The target was the Tat pathway signal sequence domain protein from Rhodobacterales, or possibly one domain of it.

Target sequence: MMNVSRMTGFAAALAMSMAGVTTASAQDAAAEFSLELNNAAETSAGDCRLTFVASNGLGQDLGDIAYEVAVFDGSGIVSRILVLELGSLTEGKTKVLQFDLAGQPCSNTSRIIVNAVAACTLADGTVAGDLCLSGLAAGSRGAIQFGI

Starting minibinder sequence: DFAEEMERFARRMLASGDLRPALRADGRVSSASGRSLTFEADDGRTRVFALDRPAPLAPGRRYRIYYDPATQRLLYKRL

The predicted pose of the binder on its target:
């Protein structure tokens, strides 16, 4: 008669699952500037065309955004340091940006890191440098790593 | 037109002293392909611009550029 006591425990688990779903929908992501390396494609010129998707969730309209990045070759050596000029991005907006790595194919590009913020201003011209770094979420969908 | 708008923008910013070097710069274009421009500025920084439209700058040539981050438009003059 020990078998009967195990069936009475399953009814409580369904209530916990429904509460978990409601808590998950109430857990909004932290405010962030999302910068995703979405695609990398070889051009006919032998460059690597990087496609970034940028989304501004910081709660502020940004007027001028630029990041200094370090680019690593296929051997893991820093091949270049570049300033990527993103332009402006209104709060709640997403835009797609393309940057070509001049003279460096995707097949010789292993990793890109954000080395510094080169520009971070609000739409009103206020300098907000720490905001674009502290709020940055950098990631990649592909083989080239992109991070902080 | 856009050229007049950018020239008025540059004059206002010069009068106020607010121009960031990348917004008005002299340098050499190392690559111009699609809507991507790689620019070796005379300040020693290499900048890559994502533009709203292709810019027909010639690699290896020197330019004065004006970049509007609000529109991602580029004006230029060959030096």
């Amino acid at each position: 008669m020990m078998n009967v006591s195990r069936m009475t425990g399953f009814a409580a688990a369904l209530a916990m699952s429904m509460a978990g779903v409601t808590t998950a929908s109430a857990q909004d992501a932290a405010a962030e500037f999302s910068l995703e390396l979405n695609n990398a494609a070889e051009t006919s010129a032998g460059d690597c065309r990087l496609t970034f998707v940028a989304s501004n969730g910081l709660g502020q309209d940004l007027g001028d955004i630029a990041y200094e990045v370090a680019v690593f070759d296929g051997s893991g050596i820093v091949s270049r340091i570049l300033v990527l000029e993103l332009g402006s991005l209104t709060e709640g907006k997403t835009k797609v940006l393309q940057f070509d790595l001049a003279g460096q194919p995707c097949s010789n590009t292993s990793r890109i890191i954000v080395n510094a913020v080169a520009a971070c201003t609000l739409a009103d011209g206020t300098v907000a440098g720490d905001l674009c770094l502290s709020g940055l979420a950098a990631g990649s969908r592909g083989a080239i790593q992109f991070g902080i | 037109d856009f050229a007049e708008e950018m020239e008025r923008f540059a004059r206002r910013m010069l009068a106020s002293g607010d121009l960031r070097p990348a917004l008005r710069a002299d340098g050499r274009v190392s690559s111009a392909s699609g809507r991507s421009l790689t620019f070796e500025a005379d300040d020693g920084r290499t900048r890559v611009f994502a533009l709203d439209r292709p810019a027909p700058l010639a690699p290896g040539r020197r330019y004065r550029i004006y970049y509007d981050p609000a529109t991602q438009r580029l004006l230029y003059k060959r030096l």

All structures and binding effects described here were computed, and none was measured.

The first variant changed the binder's Ser30 to Lys, Val48 to Ile, Pro69 to Ala and Gln72 to Arg, and was predicted to destabilize the complex greatly. Ile48 preserved valine's backbone pairing with the target strand and its packing against target Leu82, Leu84 and Phe99. However, Ala69 lost proline's contact with target Asp64, and Arg72 traded a hydrogen bond to target Lys95 for packing on Leu97. Either loss may have contributed, and the starting design remained the incumbent.

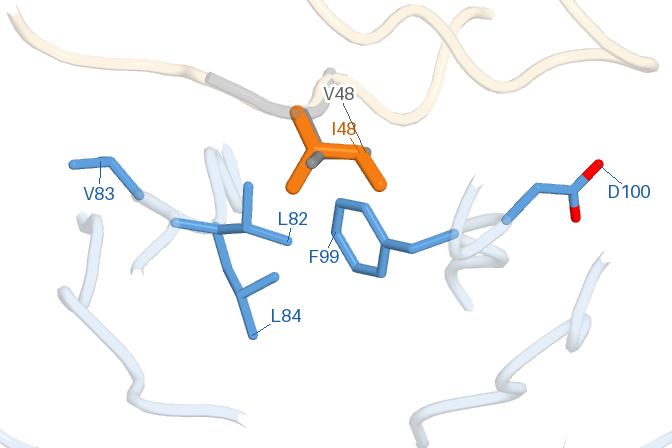
Val48 to Ile near target Leu82, Leu84 and Phe99, with the old side chain gray, the new one orange and target residues blue. Dashes in these pictures mark polar contacts in a single prediction; the discussion ignores those that don't recur across predictions.

Arg20 to Leu, Arg35 to Gln, Thr46 to Pro and Arg47 to Phe together gave a large predicted loss. The uncharged replacements at binder positions 20 and 47 removed salt bridges to target Asp64 and Glu85, respectively. Pro46 still paired with the backbone of target Val83, but the binder shifted and its Ser36 left target Phe99 and Asp100.

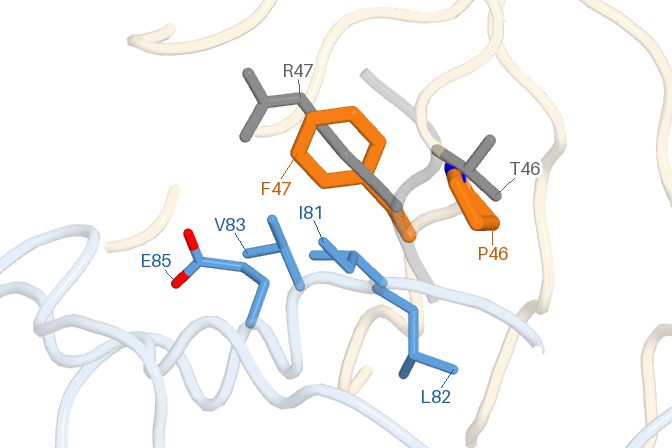
Thr46 to Pro and Arg47 to Phe beside target Leu82, Val83 and Glu85.

The calculation strongly disfavored Ser31 to Gly, Arg47 to Ala, Val48 to Glu and Tyr67 to Ile. No reliable binding arrangement emerged, so the new contacts were unknown. Plausibly, a carboxylate at binder position 48 suited the hydrophobic patch of target Leu82, Leu84 and Phe99 poorly, while Ala47 could not bridge to target Glu85.

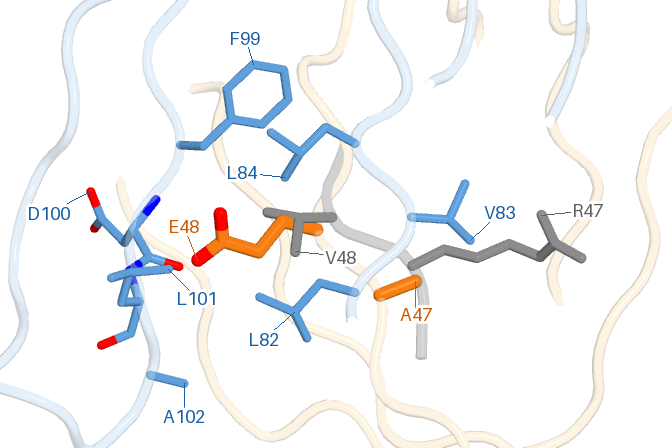
Val48 to Glu and Arg47 to Ala, overlaid on the earlier pose, with target Leu82, Leu84 and Phe99.

Val48 to Ala with Tyr67 to Lys was predicted to be very harmful. Ala48, on the binder's third strand, kept the backbone pairing and still met target Phe99, but no longer reached Leu82 or Leu84. Lys67 formed salt bridges with target Asp64 and Glu85, yet these apparently could not offset the thinner packing and the loss of binder Pro69's contacts with target Asp64 and Gly87.

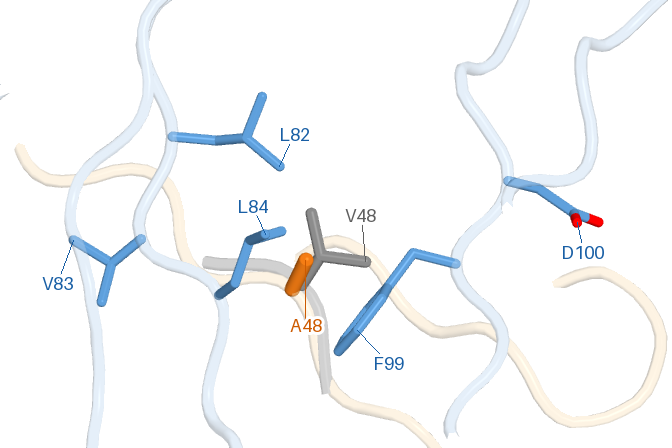
Val48 to Ala facing target Leu82, Leu84 and Phe99.

Asp18 to Asn with Leu23 to Lys was predicted to stabilize the complex, and this variant became the incumbent. Leu23, on the binder's first strand, had only grazed target Asp64, whereas lysine formed salt bridges with both Asp64 and Glu85. A flexible, positive side chain complements these acids and was the likelier cause, since position 18 made no lasting contact in either form. Binder Ser36 also moved from target Phe99 and Asp100 to the backbone of Gln98.

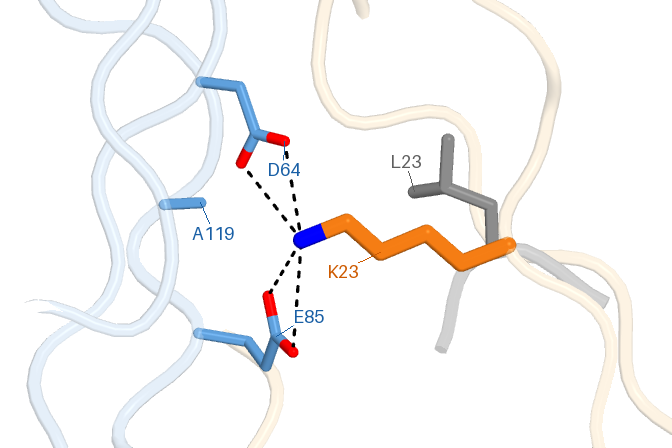
Leu23 to Lys near target Asp64 and Glu85.

Leu19 to Asp with Ala70 to Lys was predicted to be harmless but of no real benefit, and was not carried forward. Leu19 had merely brushed target Asp124, so there was little to lose. Binder position 70 bonded to target Ser88 through backbone, an interaction that lysine preserved without adding another.

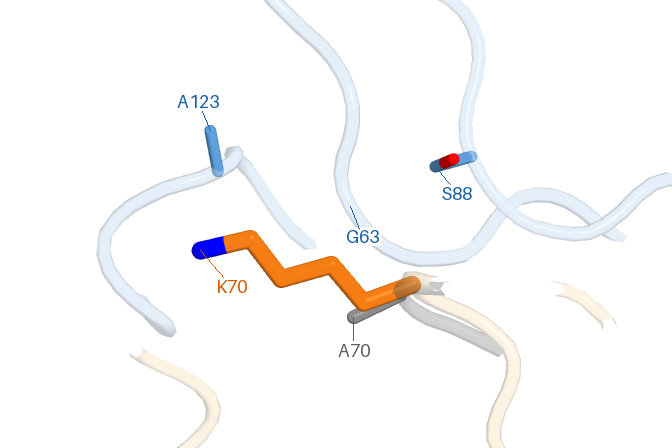
Ala70 to Lys near target Gly63, Ser88 and Ala123.

Arg12 to Glu, Leu14 to Arg, Ala22 to Pro and Ile65 to Leu produced a predicted gain, and all four passed into the new incumbent. None contacted the target persistently before or after, so direct contacts did not explain the result. Elsewhere, binder Arg20 settled against target Gly125 and binder Ser33 gained a hydrogen bond to target Asp100, while some other contacts lapsed. An indirect effect on the binder's shape was possible.

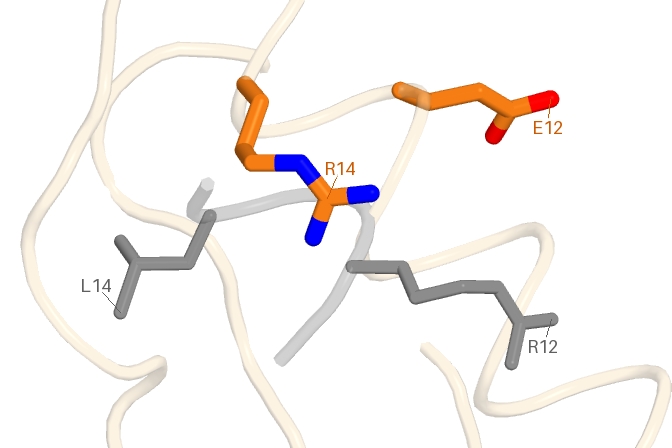
Arg12 to Glu and Leu14 to Arg, with the old binder overlaid on the new pose and no target residue near enough to draw.

For Lys23 to Tyr with Pro69 to Asp, the predicted effect was strongly negative, and the complex could not be modelled with confidence. Tyrosine lacked the charge for lysine's salt bridges to target Asp64 and Glu85. Aspartate, replacing a loop proline that had rested on target Asp64, may have added repulsion at the same acidic site.

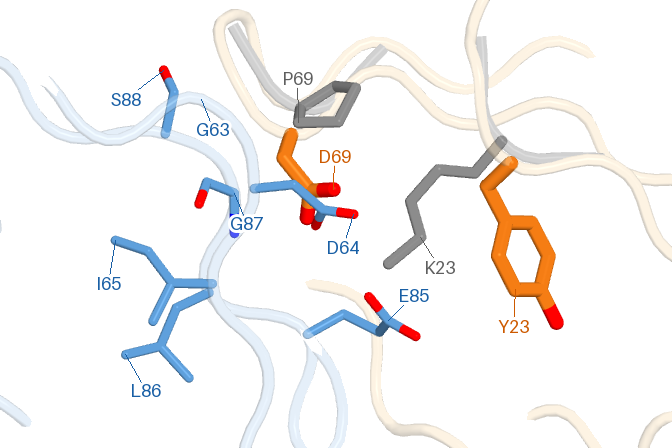
Pro69 to Asp and Lys23 to Tyr, overlaid on the earlier pose, with target Asp64, Glu85 and Gly87.

A large predicted loss followed from Arg20 to Lys, Thr46 to Ser, Ala50 to Gly and Pro69 to Ala. Each made a side chain smaller and gave up some packing: Lys20 on target Gly125, Ser46 on Leu82, Gly50 on Leu97 and Phe99, and Ala69 on Asp64. Backbone pairing with target Val83 and Ser88 survived, which suggested that it was insufficient without close side-chain contact.

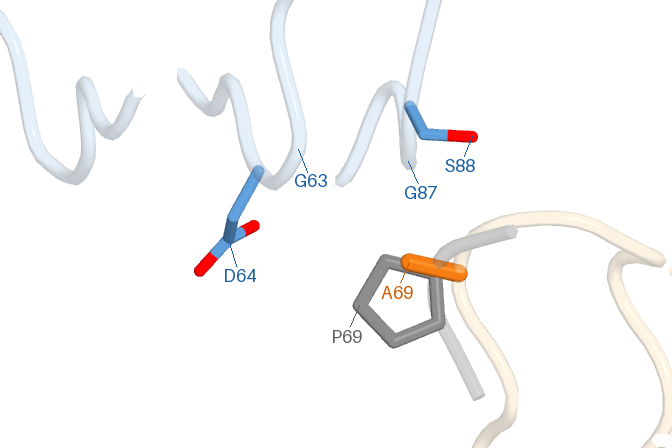
Pro69 to Ala beside target Asp64, Gly87 and Ser88.

Arg14 to Leu, Pro22 to Ala, Lys23 to Leu and Leu65 to Ile, all returns to starting residues, were heavily disfavored by the calculation. Only position 23 had engaged the target directly, and leucine there forfeited the salt bridges to target Asp64 and Glu85. This supported a role for the lysine, although the other three had been part of an earlier predicted gain and may also have mattered.

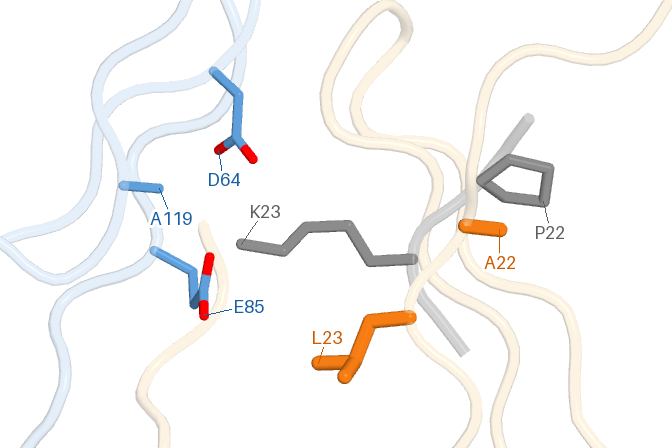
Lys23 to Leu and Pro22 to Ala near target Asp64 and Glu85.

Arg45 to Lys with Arg47 to Pro was predicted to be harmful. Both arginines, on the binder's third strand, had lain against target Val83, and Arg47 had also formed a salt bridge with target Glu85. Lys45 only skimmed target Glu68, and Pro47 hardly reached Val83 or Glu85. Arginine probably suited this strand by supplying a long packing surface as well as charge.

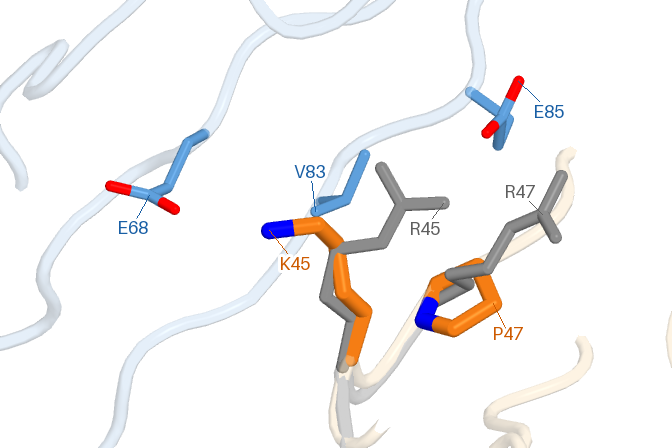
Arg47 to Pro and Arg45 to Lys with target Glu68, Val83 and Glu85.

The combination of Arg35 to Lys, Ser36 to Arg, Ala50 to Gly and Tyr67 to Arg was predicted to destabilize the complex severely. Ser36, on the binder's second strand, had fitted against target Phe99 and Asp100. Arginine there bridged to Asp100 but also approached the like-charged target Arg49, while Gly50 loosened the packing on target Leu97 and Phe99. The binder shifted, and its Lys23 lost target Asp64, although its Arg24 picked up that acid and Glu85.

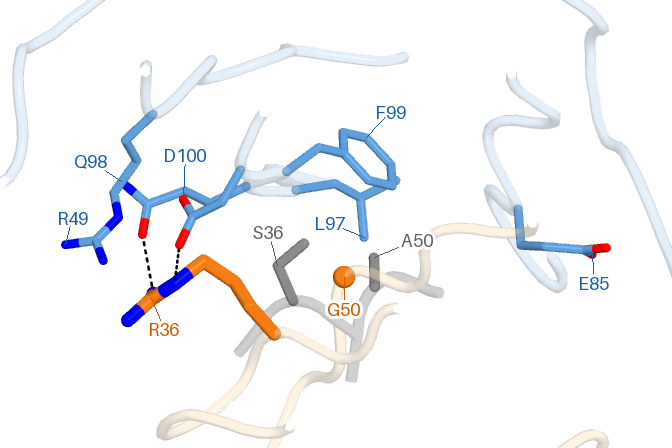
Ser36 to Arg and Ala50 to Gly with target Arg49, Leu97, Phe99 and Asp100.

Arg20 to Tyr, Ser31 to Tyr, Ser36 to Tyr and Phe49 to Tyr had a negative predicted effect. Tyr20 and Tyr49 kept the existing packing, Tyr31 added hydrogen bonds to target Asp47 and Asp100, and Tyr36 bonded to target Gln98. However, serine's bond to the backbone of target Asp100 disappeared, as did binder Ala50's contact with target Leu97. The bulky rings may have gained contacts at the expense of the surrounding fit.

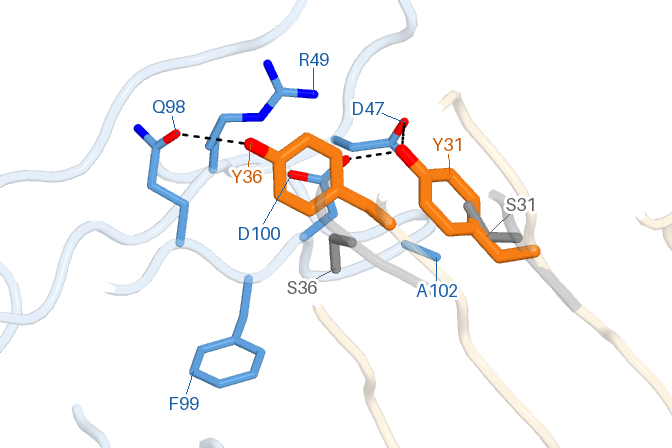
Ser36 to Tyr and Ser31 to Tyr with target Asp47, Gln98 and Asp100.

Phe49 to Ile with Ala70 to Pro gave a predicted loss. Pro70 packed on target Gly87 and Ser88, improving on alanine's marginal contact, but Ile49 largely lost the packing that the aromatic ring had made against target Glu85. Binder Arg20 and Ala50 also left target Gly125 and Leu97, respectively, so the cost may have been spread across the interface.

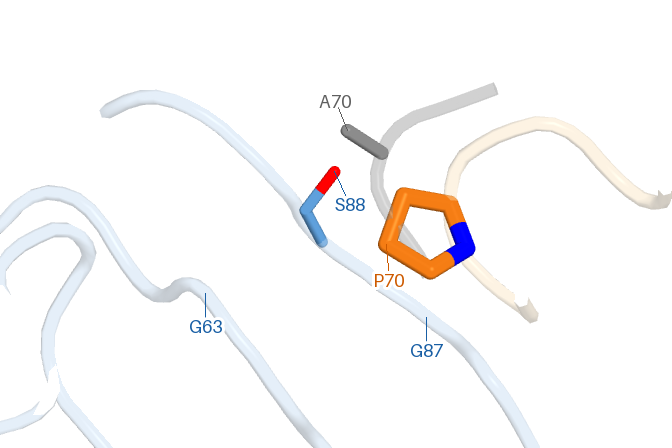
Ala70 to Pro beside target Gly87 and Ser88.

The calculation strongly disfavored the variant carrying Arg45 to Asn, Thr46 to Asp, Phe49 to Val and Ala70 to Tyr. Val49 still met target Glu85, and Tyr70 packed on target Ser88. Asn45 bonded to target Glu68, but neither it nor binder Arg47 now covered target Val83. Asp46 retained threonine's contacts while placing a charge against the nonpolar target Leu82, a possible penalty.

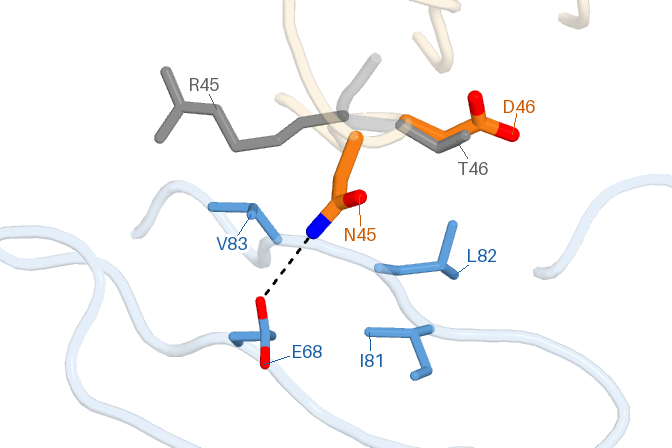
Thr46 to Asp and Arg45 to Asn with target Glu68, Leu82 and Val83.

Lys23 to Ser with Ser36 to Pro was predicted to be highly harmful. Serine was short and uncharged, and lost lysine's bridges to target Asp64 and Glu85. Proline, which cannot donate a hydrogen bond, lost the bond to the backbone of target Asp100 and made only glancing contact with Gln98 and Phe99. The binder shifted, perhaps because two separate anchors had weakened together.

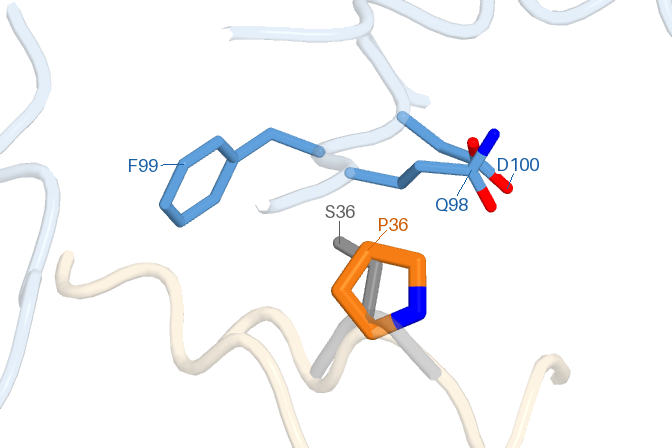
Ser36 to Pro near target Gln98, Phe99 and Asp100.

Arg20 to Leu, Arg47 to Glu, Ala70 to Ser and Gln72 to His brought a large predicted loss. The binder adopted a different pose, without Arg47's salt bridge to target Glu85, Gln72's hydrogen bond to target Lys95 or Arg20's packing on target Gly125. Repulsion between binder Glu47 and target Glu85 could have helped displace it.

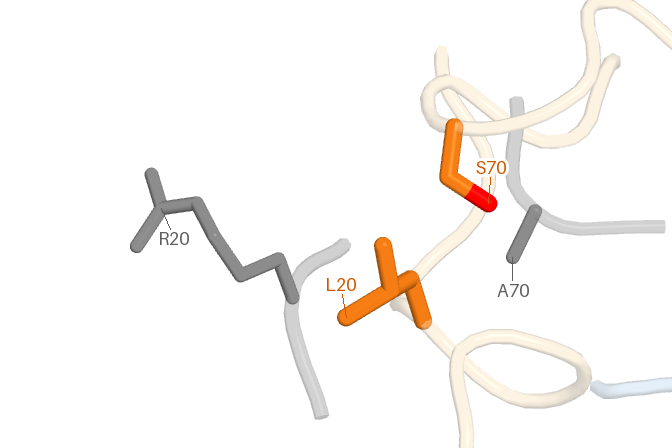
Arg20 to Leu and Ala70 to Ser, with the old binder overlaid on the new pose and no target residue near enough to draw.

With Lys23 to Leu, Ala41 to Thr, Thr46 to Ile and Ala50 to Pro, the predicted effect was markedly negative. Ile46 kept threonine's contacts, and position 41 stayed clear of the target. Leu23 again abandoned target Asp64 and Glu85, while Pro50 packed on target Glu85 and Leu97 but lost Phe99. Those two changes offered the most direct explanation.

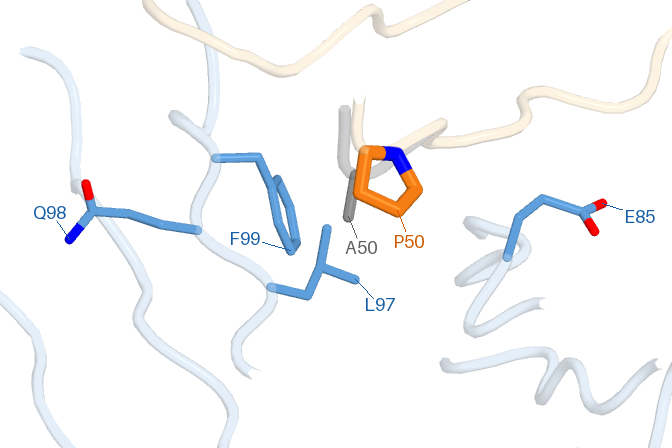
Ala50 to Pro with target Glu85, Leu97 and Phe99.

The best design was therefore the incumbent carrying Arg12 to Glu, Leu14 to Arg, Asp18 to Asn, Ala22 to Pro, Leu23 to Lys and Ile65 to Leu. It showed a large predicted gain over the start, with a confidently modelled interface.

Final sequence: DFAEEMERFAREMRASGNLRPPKRADGRVSSASGRSLTFEADDGRTRVFALDRPAPLAPGRRYRLYYDPATQRLLYKRL

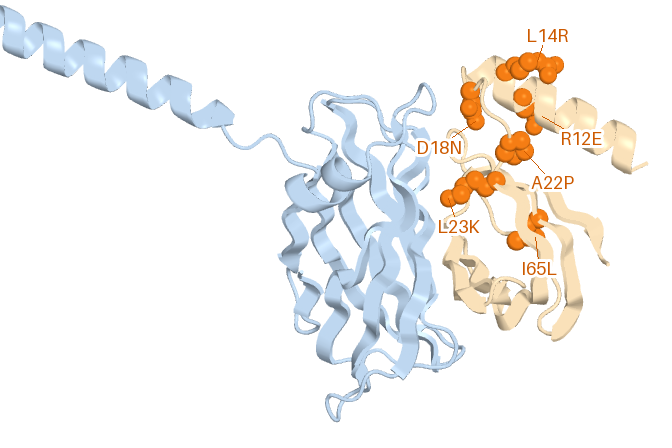
The final complex, with the target pale blue, the binder pale orange and side chains differing from the start as orange spheres.

The predictions favored a binder strand whose backbone paired with target Val83 and Glu85. Along it, they favored Thr46 against target Leu82, a compact hydrophobic Val48 against target Leu82, Leu84 and Phe99, and Ala50 against target Leu97 and Phe99. On the strand's other face, Arg45 and Arg47 covered target Val83, and aromatic Phe49 rested on target Glu85. The target's acids were best met by long, positive side chains, with Lys23 bridging Asp64 and Glu85 and Arg47 also pairing with Glu85. At the margins, the preferred residues were small, polar Ser36 beside target Asp100, Pro69 against the target's Gly87 and Ser88, and Gln72 bonding to target Lys95.

Because substitutions always came in groups, these individual preferences remained inferences. The predictions argued against removing the positive charge at binder position 23 or 47, placing acids at 46, 47, 48 or 69, shrinking the side chains at 46, 48 or 50, and putting bulky residues or proline at 36. New contacts generally brought no predicted benefit when established ones were lost with them.